Client: The site has an asparagine wedged between prolines in a loop, and I'd like to understand what a binder needs around it. The target is 7,8-dihydroneopterin aldolase from the FCB group of bacteria, and the design is a 93-residue minibinder.

Target sequence: MTDRLRLMNLVFHAYHGLLPEEERLGQRFEVDVELLLDLAAAGRADEPQLTVDYTDALALVEQIVTQRRFGLVEALAEALAEGIRQRFSTLEGVIIRVRKPNPPVATTFDGLEVEIERRWAPS

Starting binder: GEIIMKLRDVLEAIVKRIEETDNEAVAEQLANNKRKLKKYASDDEDEEYEFAPYGEGVYYLKSGKNVIFLNLGALSEEQQDEFVDDVKEIANR

Predicted complex (target, then binder):
């Protein structure tokens, strides 16, 4: 079992999507990130260098979500996972959830969510 | 077209239409719109929003980068126009 550091419900206004109005108007996006790592050493020692600086993770997520544009939420989720992998090489994995809670479609529902999990074997 | 309105006037028009309709699909759709407005719109119900059609029974409310889509597709095109008129009437009281 792997410990987790969760960044819960990051909120952005962004322009991802295939519909013209998504690109023109943008919409609300919600993101969850779960960083999979062993937190025991940092917690026992109270040493910040033994964990991931979550403020760096927040900044990275914001950069990808707001400075890039994807047609698919699957592609946005993949880009987030890869960015986290590259930035925090000591993680055992990541879980990404990306939501469009209020997309511009005629269906009555509570929005859509993509969830992906990526785990990395030691090499 | 686009009109400018307060969030509370849109909410009141939604509640009025929910109370008046005998169509459960319409009531459910409007209730979903109300929940999304309550959750995602500004806490300031006096904040002014741009309200306009998007297409296919979908409308938007916009204040800067706060964009909320409303689905009125369960209403006929005539009923959608009546809803817009309801909002204007409430705003002018």
């Amino acid at each position: 079992m792997t410990d987790r550091l969760r960044l819960m419900n990051l909120v952005f206004h962004a322009y991802h999507g295939l519909l013209p109005e998504e690109e023109r108007l943008g919409q609300r996006f919600e993101v969850d990130v779960e960083l999979l790592l062993d937190l025991a050493a940092a917690g026992r020692a109270d040493e910040p260098q033994l964990t991931v600086d979550y403020t760096d993770a927040l900044a990275l997520v914001e950069q990808i979500v707001t400075q890039r544009r994807f047609g698919l939420v699957e592609a946005l989720a993949e880009a987030l996972a890869e960015g986290i992998r590259q930035r925090f090489s000591t993680l055992e994995g990541v879980i990404i959830r990306v939501r469009k809670p209020n997309p511009p479609v005629a269906t009555t529902f509570d929005g859509l969510e993509v969830e992906i999990e990526r785990r990395w074997a030691p090499s | 077209g686009e009109i400018i309105m307060k969030l509370r006037d849109v909410l009141e028009a939604i509640v009025k239409r929910i109370e008046e309709t005998d169509n459960e699909a319409v009531a459910e759709q409007l209730a979903n719109n109300k929940r999304k407005l309550k959750k995602y719109a500004s806490d300031d119900e006096d904040e002014e929003y741009e309200f306009a059609p998007y297409g296919e029974g979908v409308y938007y409310l916009k204040s800067g980068k706060n964009v909320i889509f409303l689905n009125l597709g369960a209403l006929s095109e005539e009923q959608q126009d009546e809803f817009v008129d309801d909002v204007k009437e409430i705003a002018n009281r």

Consultant: That is the target's Asn102, in a loop stretch running from Pro101 to Asp110. The site also includes Glu21 and Leu25 on a helix, and His13 and Arg28 on strands. The binder meets them with its second helix and a sheet. All the structures and binding outcomes here are computed, not measured.

Client: What happens with E56D+K65I, both in binder loops?

Consultant: The candidate is predicted to bind more weakly, so the starting sequence remains the working design. Position 56 only grazes the target's Ala106 either way, and Ile65 keeps the lysine's packing and backbone hydrogen bond with target His13. These nearly unchanged contacts don't explain the decline.

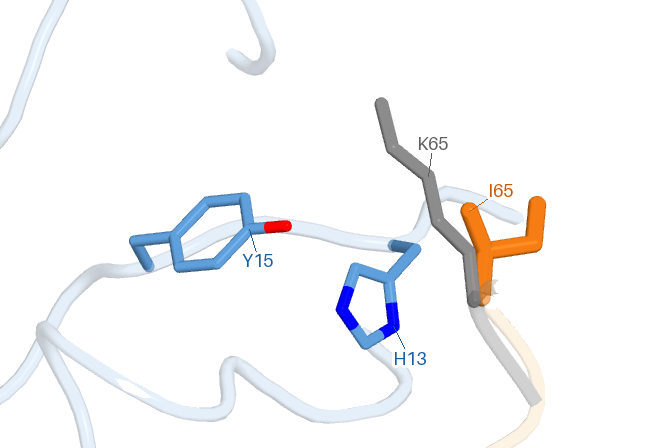
K65I near target His13 and Tyr15, with the old side chain gray, the new one orange and target residues blue. Only one of the repeated predictions is pictured each time, with dashes for its possible hydrogen bonds; the text counts only contacts that most of the models share.

Client: And N32H, on the second helix?

Consultant: Predicted binding is stronger, and this becomes the working design. Asn32 packs against the target's Thr108 and hydrogen-bonds to Asp110. Histidine does both, and also lies against Phe109 and bonds to its backbone. A compact ring with polar nitrogens seems well suited to a loop offering both packing surface and hydrogen-bond partners.

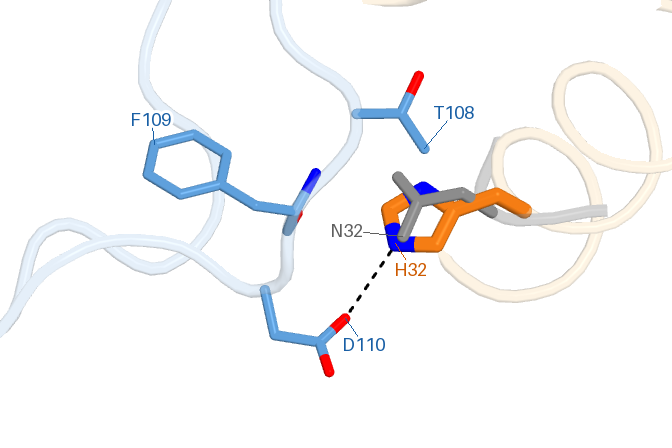
N32H beside target Thr108, Phe109 and Asp110.

Client: What about F69L, on the fourth strand?

Consultant: It is a much poorer predicted binder, so Phe69 stays. The phenyl ring spans the target's Leu25, Asn102, Pro103 and Pro104, while its backbone bonds to Asn102. Leucine reaches only Pro104, and the backbone bond goes too. Greasiness alone apparently isn't enough: a broad, flat ring bridges the target's helix and loop.

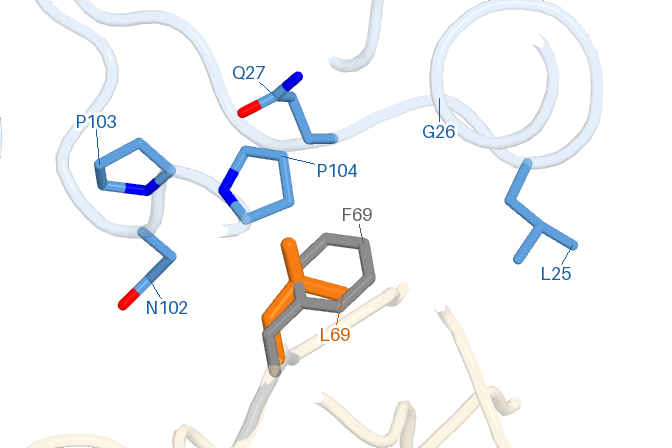
F69L among target Leu25 and Asn102 to Pro104.

Client: How does E56M+F69Y fare?

Consultant: Predicted binding is essentially unchanged, and neither change is kept. Tyr69 adds a hydrogen bond to the backbone of target Gly26 and holds Asn102 through Pro104, but loses Leu25, so gain and loss may cancel. Met56, like the glutamate, hardly reaches the target's Ala106.

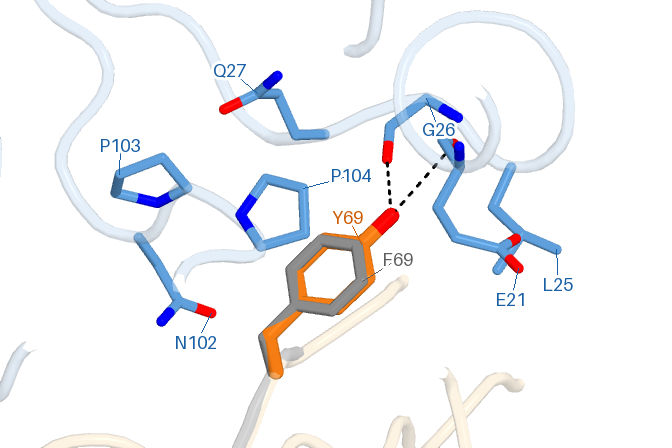
F69Y with target Leu25, Gly26 and Asn102 to Pro104.

Client: And V58L+F69Y, involving the third and fourth strands?

Consultant: This pair is predicted to boost binding, and both join the working design. Here Tyr69 bonds to the backbones of target Glu21 and Gly26 and packs against Glu21, Leu25, Asn102 and Pro104. Leu58 rests on target Ala106, giving up valine's contact with Val105. Leucine may help the tyrosine settle, but neither change is tested alone.

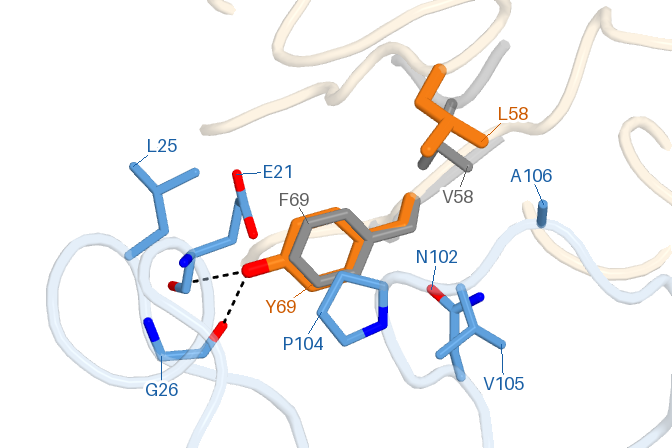
F69Y and V58L near target Glu21, Leu25, Gly26, Pro104 and Ala106.

Client: What does K65D+N71Q do?

Consultant: The candidate is predicted to bind more tightly and becomes the working design. Asp65 keeps the same contacts with target His13. On the fourth strand, the longer Gln71 still packs on target Ala106 but shifts its hydrogen bond from that residue's backbone to Val105's. The binder's Tyr69 also picks up target Pro103. The loop may fit more snugly, though the credit can't be divided.

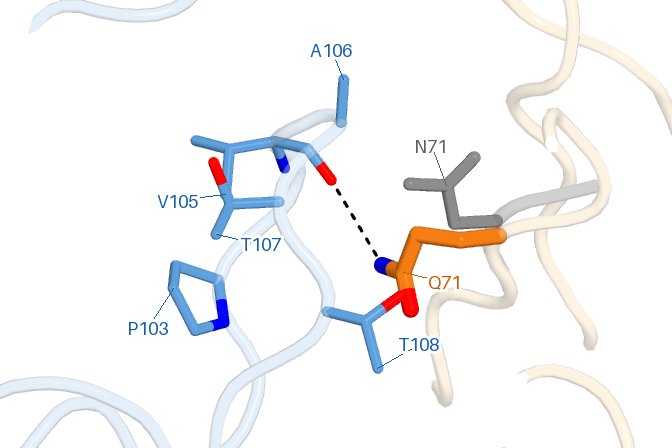
N71Q alongside target Pro103, Val105 and Ala106.

Client: What about H32Y?

Consultant: It is predicted to bind worse, so His32 stays. Tyrosine still packs against the target's Thr108 and Phe109 but forms neither of histidine's bonds, to Phe109 and Asp110. The binder's Gln29 also loses its bond to Thr108. New bonds from binder Lys36 to the target backbone don't compensate, suggesting that well-placed polar atoms matter more here than ring size.

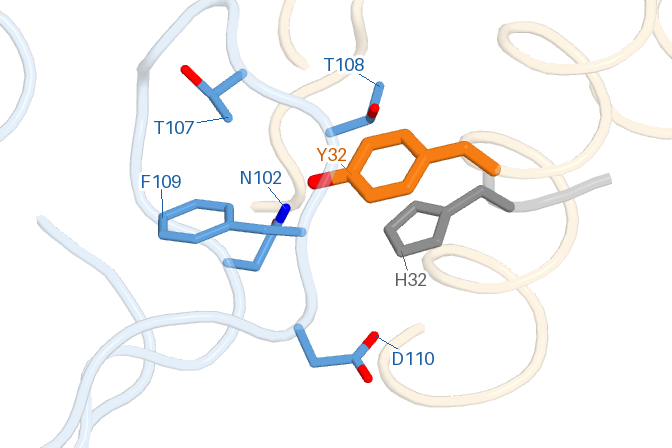
H32Y next to target Thr108, Phe109 and Asp110.

Client: And K36I, a turn further along that helix?

Consultant: Predicted binding stays about level, and Lys36 is retained. Lysine lies against the target's Asn102, whereas isoleucine only brushes it, and the binder's His32 loses its bond to target Asp110. Neither contact seems indispensable by itself.

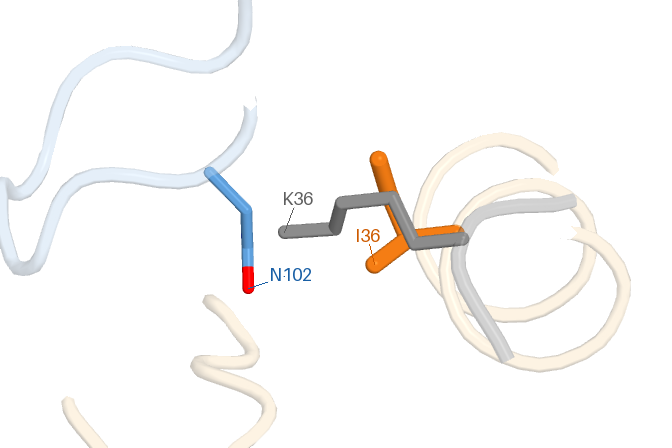
K36I near target Asn102.

Client: How about L58H+Y69E?

Consultant: Predicted binding is far weaker, and the pair is dropped. No reliable pose emerges, so the new contacts are unknown. Glutamate removes the ring that spans the target's Leu25 and prolines and could put negative charge near its Glu21, while histidine replaces the nonpolar contact with Ala106. Either could contribute.

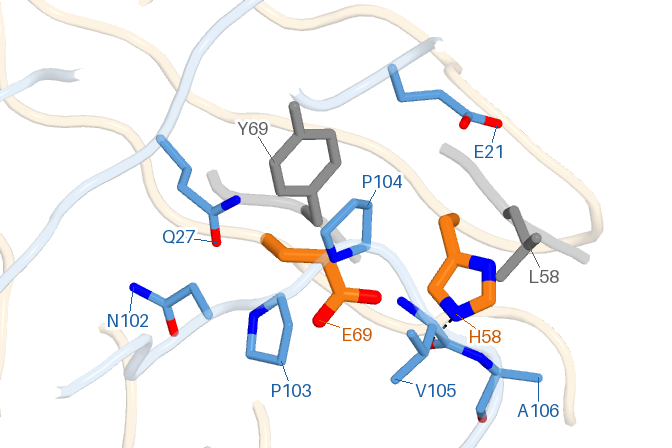
Y69E and L58H with target Glu21 and Asn102 to Ala106.

Client: What comes of K36R+Y69F?

Consultant: Together they are predicted to diminish binding, so the working design stands. Arg36 keeps its contact with target Asn102 and adds a bond to Phe109's backbone. Phe69, lacking the hydroxyl, loses the bonds to target Glu21 and Gly26, along with packing on Glu21 and Pro103. That suggests tyrosine is useful in this setting, although arginine may share the blame.

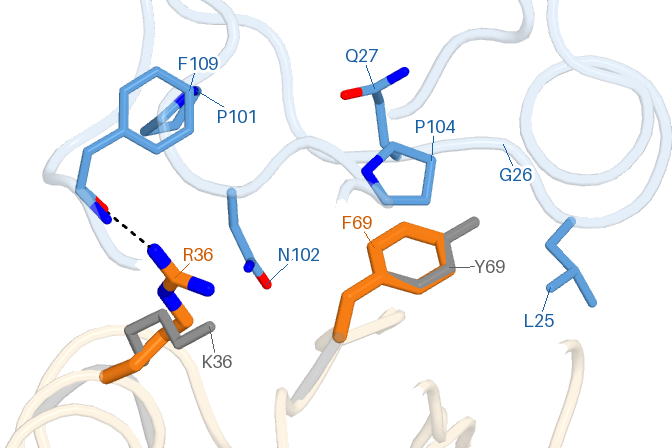
Y69F and K36R near target Leu25, Gly26, Asn102, Pro104 and Phe109.

Client: And Y60H, on the third strand?

Consultant: This candidate is predicted to bind much more weakly and is set aside. Histidine still touches the target's Leu25, as tyrosine does, though binder Tyr69 slips off target Pro103. The contacts hardly account for so large a drop. Perhaps a smaller, more polar ring covers the leucine less well.

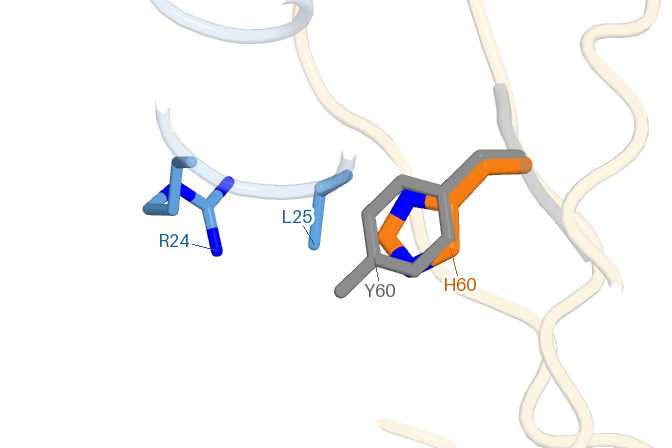
Y60H beside target Arg24 and Leu25.

Client: What about Y60V+I68H?

Consultant: Predicted binding falls steeply, and neither is kept. Val60 scarcely reaches the target's Leu25, and position 68, on the fourth strand, only skims Asn102 before and after. The binder's Tyr54 and Leu58 also come away from target Pro104 and Ala106. This fits a need for a large ring at 60, but His68 may disturb the sheet too.

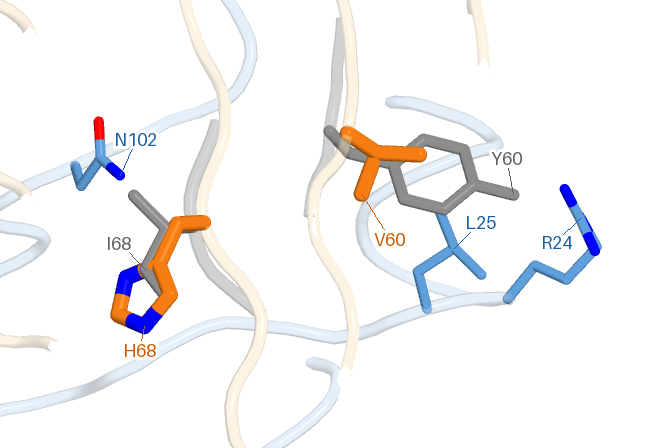
Y60V and I68H with target Arg24, Leu25 and Asn102.

Client: How does D65L+Y69I turn out?

Consultant: It is predicted to bind far worse, so nothing carries forward. The pose is too uncertain to read contacts from. Isoleucine has neither the ring nor the hydroxyl of the binder's Tyr69, which echoes the leucine result there, but the effect of Leu65 can't be separated out.

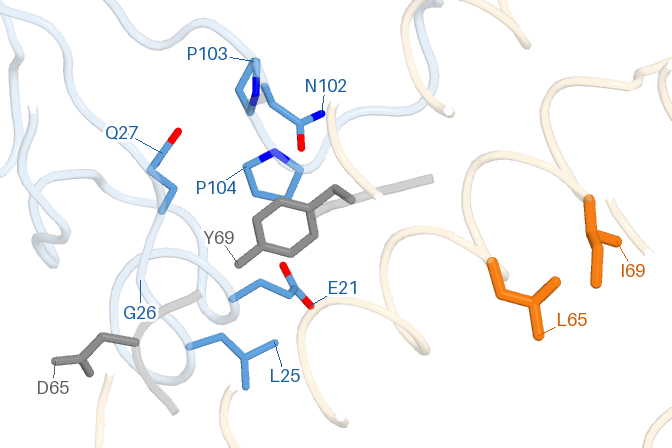
Y69I and D65L, laid onto the earlier design's pose, near target Glu21, Leu25 and Asn102 to Pro104.

Client: And V67L+I68M, neighbors on the fourth strand?

Consultant: The result is a poorer predicted binder, and both are discarded. Leu67 touches the target's His13 and Leu25 just as valine does, and Met68 now packs against Asn102. Binder Lys36 gains contacts while His32 loses its bond to target Asp110, so the interface gives no clear explanation. Valine and isoleucine favor strands, and replacing them may cost some stability.

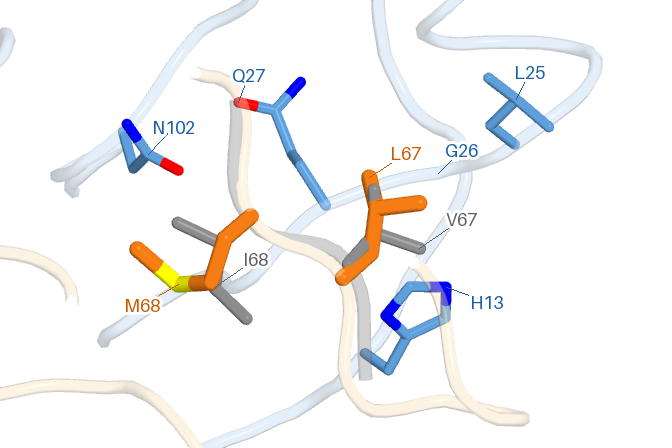
V67L and I68M near target His13, Leu25 and Asn102.

Client: What about Y40W+Y54K, on the second helix and second strand?

Consultant: Predicted binding is weaker, so both tyrosines stay. Trp40 keeps the packing on target Arg28 and Pro101 and adds Asn102. Lys54 still touches target Glu21, but leaves Pro104 and brings positive charge close to Arg24. Binder Tyr69 also loses target Leu25. Repulsion is a plausible cause, though tryptophan isn't cleared.

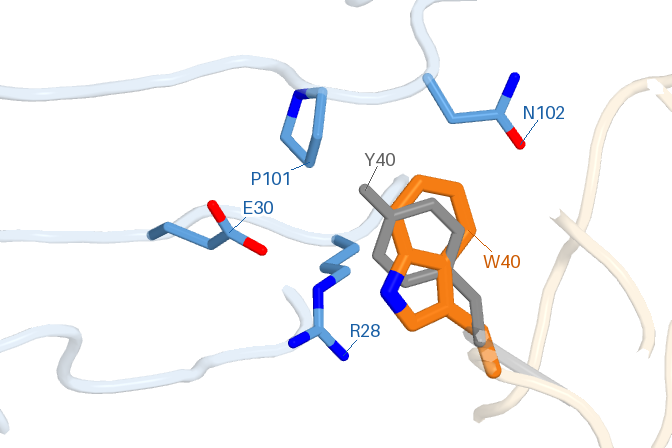
Y40W beside target Arg28, Pro101 and Asn102.

Client: And Y54L+D65M?

Consultant: The pair makes little difference to predicted binding and isn't adopted. Leu54 keeps target Glu21 but loses Pro104, which binder Leu58 takes up in place of Ala106. Met65 holds target His13 and extends to Tyr15. Since Lys54 also loses Pro104, this result hints that its charge is more troublesome than the missing ring, although the accompanying changes differ.

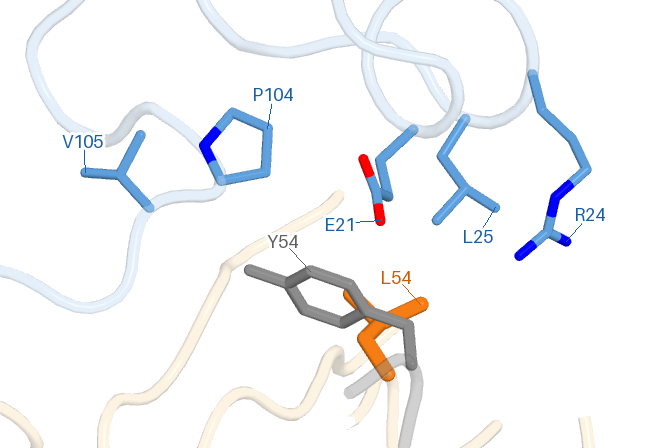
Y54L with target Glu21, Arg24 and Pro104.

Client: What happens with L58V+Y69H?

Consultant: They are predicted to diminish binding sharply, leaving the working design as it is. Val58 packs along the target's Pro104, Val105 and Ala106, as in the starting design. His69 bonds to target Asn102 and touches Pro103 and Pro104, but loses Glu21, Leu25 and Gly26. The smaller ring apparently holds the loop without reaching the helix, making it the likelier culprit.

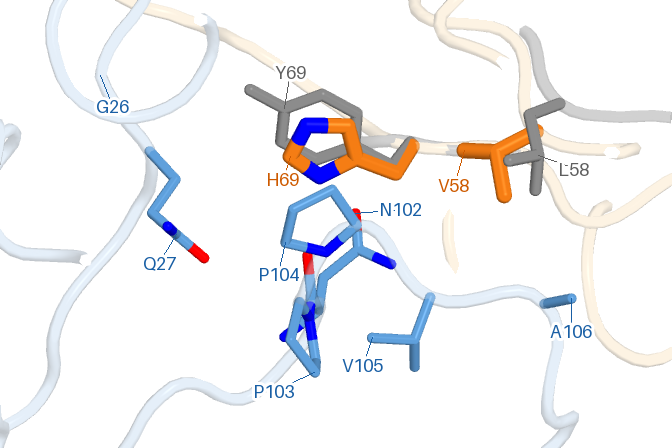
Y69H and L58V near target Gly26 and Asn102 to Ala106.

Client: How about V67P+I68T?

Consultant: Predicted binding is much weaker, and the candidate is dropped. No dependable pose shows what becomes of binder Val67's contacts with target His13 and Leu25. Proline lacks a backbone NH and fits strands poorly, so it may distort the strand carrying binder Tyr69. Threonine's share is unknown.

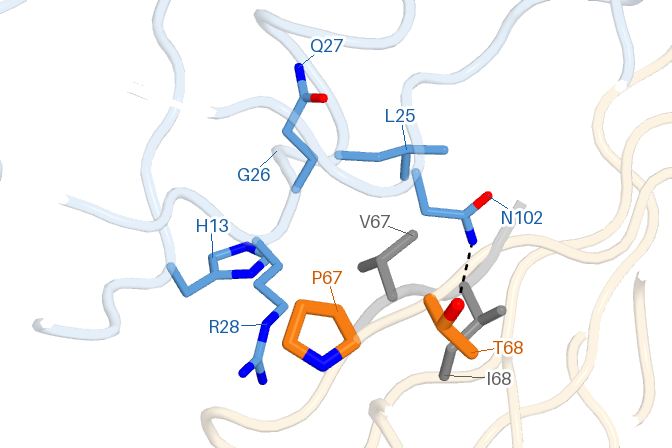
V67P and I68T with target His13, Leu25 and Asn102.

Client: And Y40R?

Consultant: It is a far poorer predicted binder, so Tyr40 stays. Tyrosine packs against the target's Arg28 and Pro101. Arginine loses both contacts and places its positive charge near Arg28. Lost packing and repulsion probably act together.

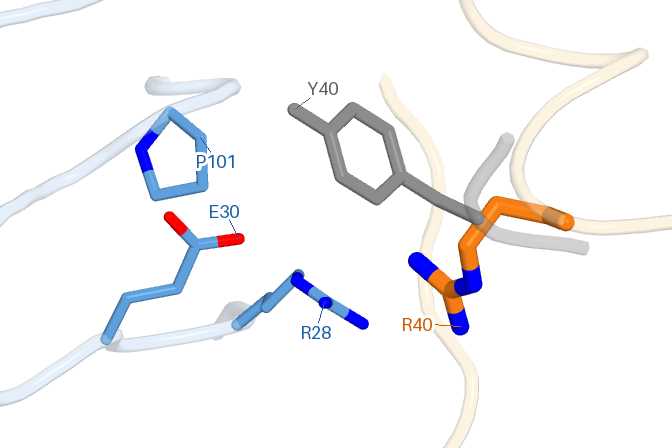
Y40R near target Arg28, Glu30 and Pro101.

Client: Which design comes out best overall?

Consultant: The one carrying N32H+V58L+K65D+F69Y+N71Q. It is predicted to bind far more tightly than the start, and its modelled interface is a confident one.

Final binder: GEIIMKLRDVLEAIVKRIEETDNEAVAEQLAHNKRKLKKYASDDEDEEYEFAPYGEGLYYLKSGDNVIYLQLGALSEEQQDEFVDDVKEIANR

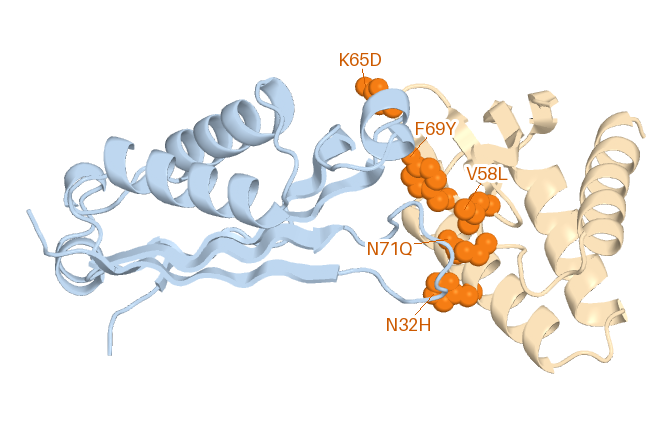
The whole final complex, with the target pale blue, the binder pale orange and side chains that differ from the start as orange spheres.

Client: So what does this target want from a binder?

Consultant: The predictions favor large aromatic side chains at binder positions 69, 60 and 40. Tyr69 bridges the target's Leu25 and its proline-rich loop while bonding to the backbones of Glu21 and Gly26. Tyr60 covers target Leu25, and Tyr40 lies against Arg28 and Pro101. At binder position 32, histidine is preferred, combining packing with hydrogen bonds around target Phe109.

The binder's Leu58 and Gln71 suit the target's Val105–Ala106 stretch, and Asp65 sits by His13, though each arrives paired with another change. Binder position 36 tolerates isoleucine, and 54 and 65 appear to allow some variety.

The predictions argue against small or aliphatic residues at 69, a smaller side chain at 60, and replacing the strand-forming Val67 and Ile68, especially with proline at 67. They also disfavor positive charge at 40, and probably at 54, where the binder faces the target's Arg28 and Arg24.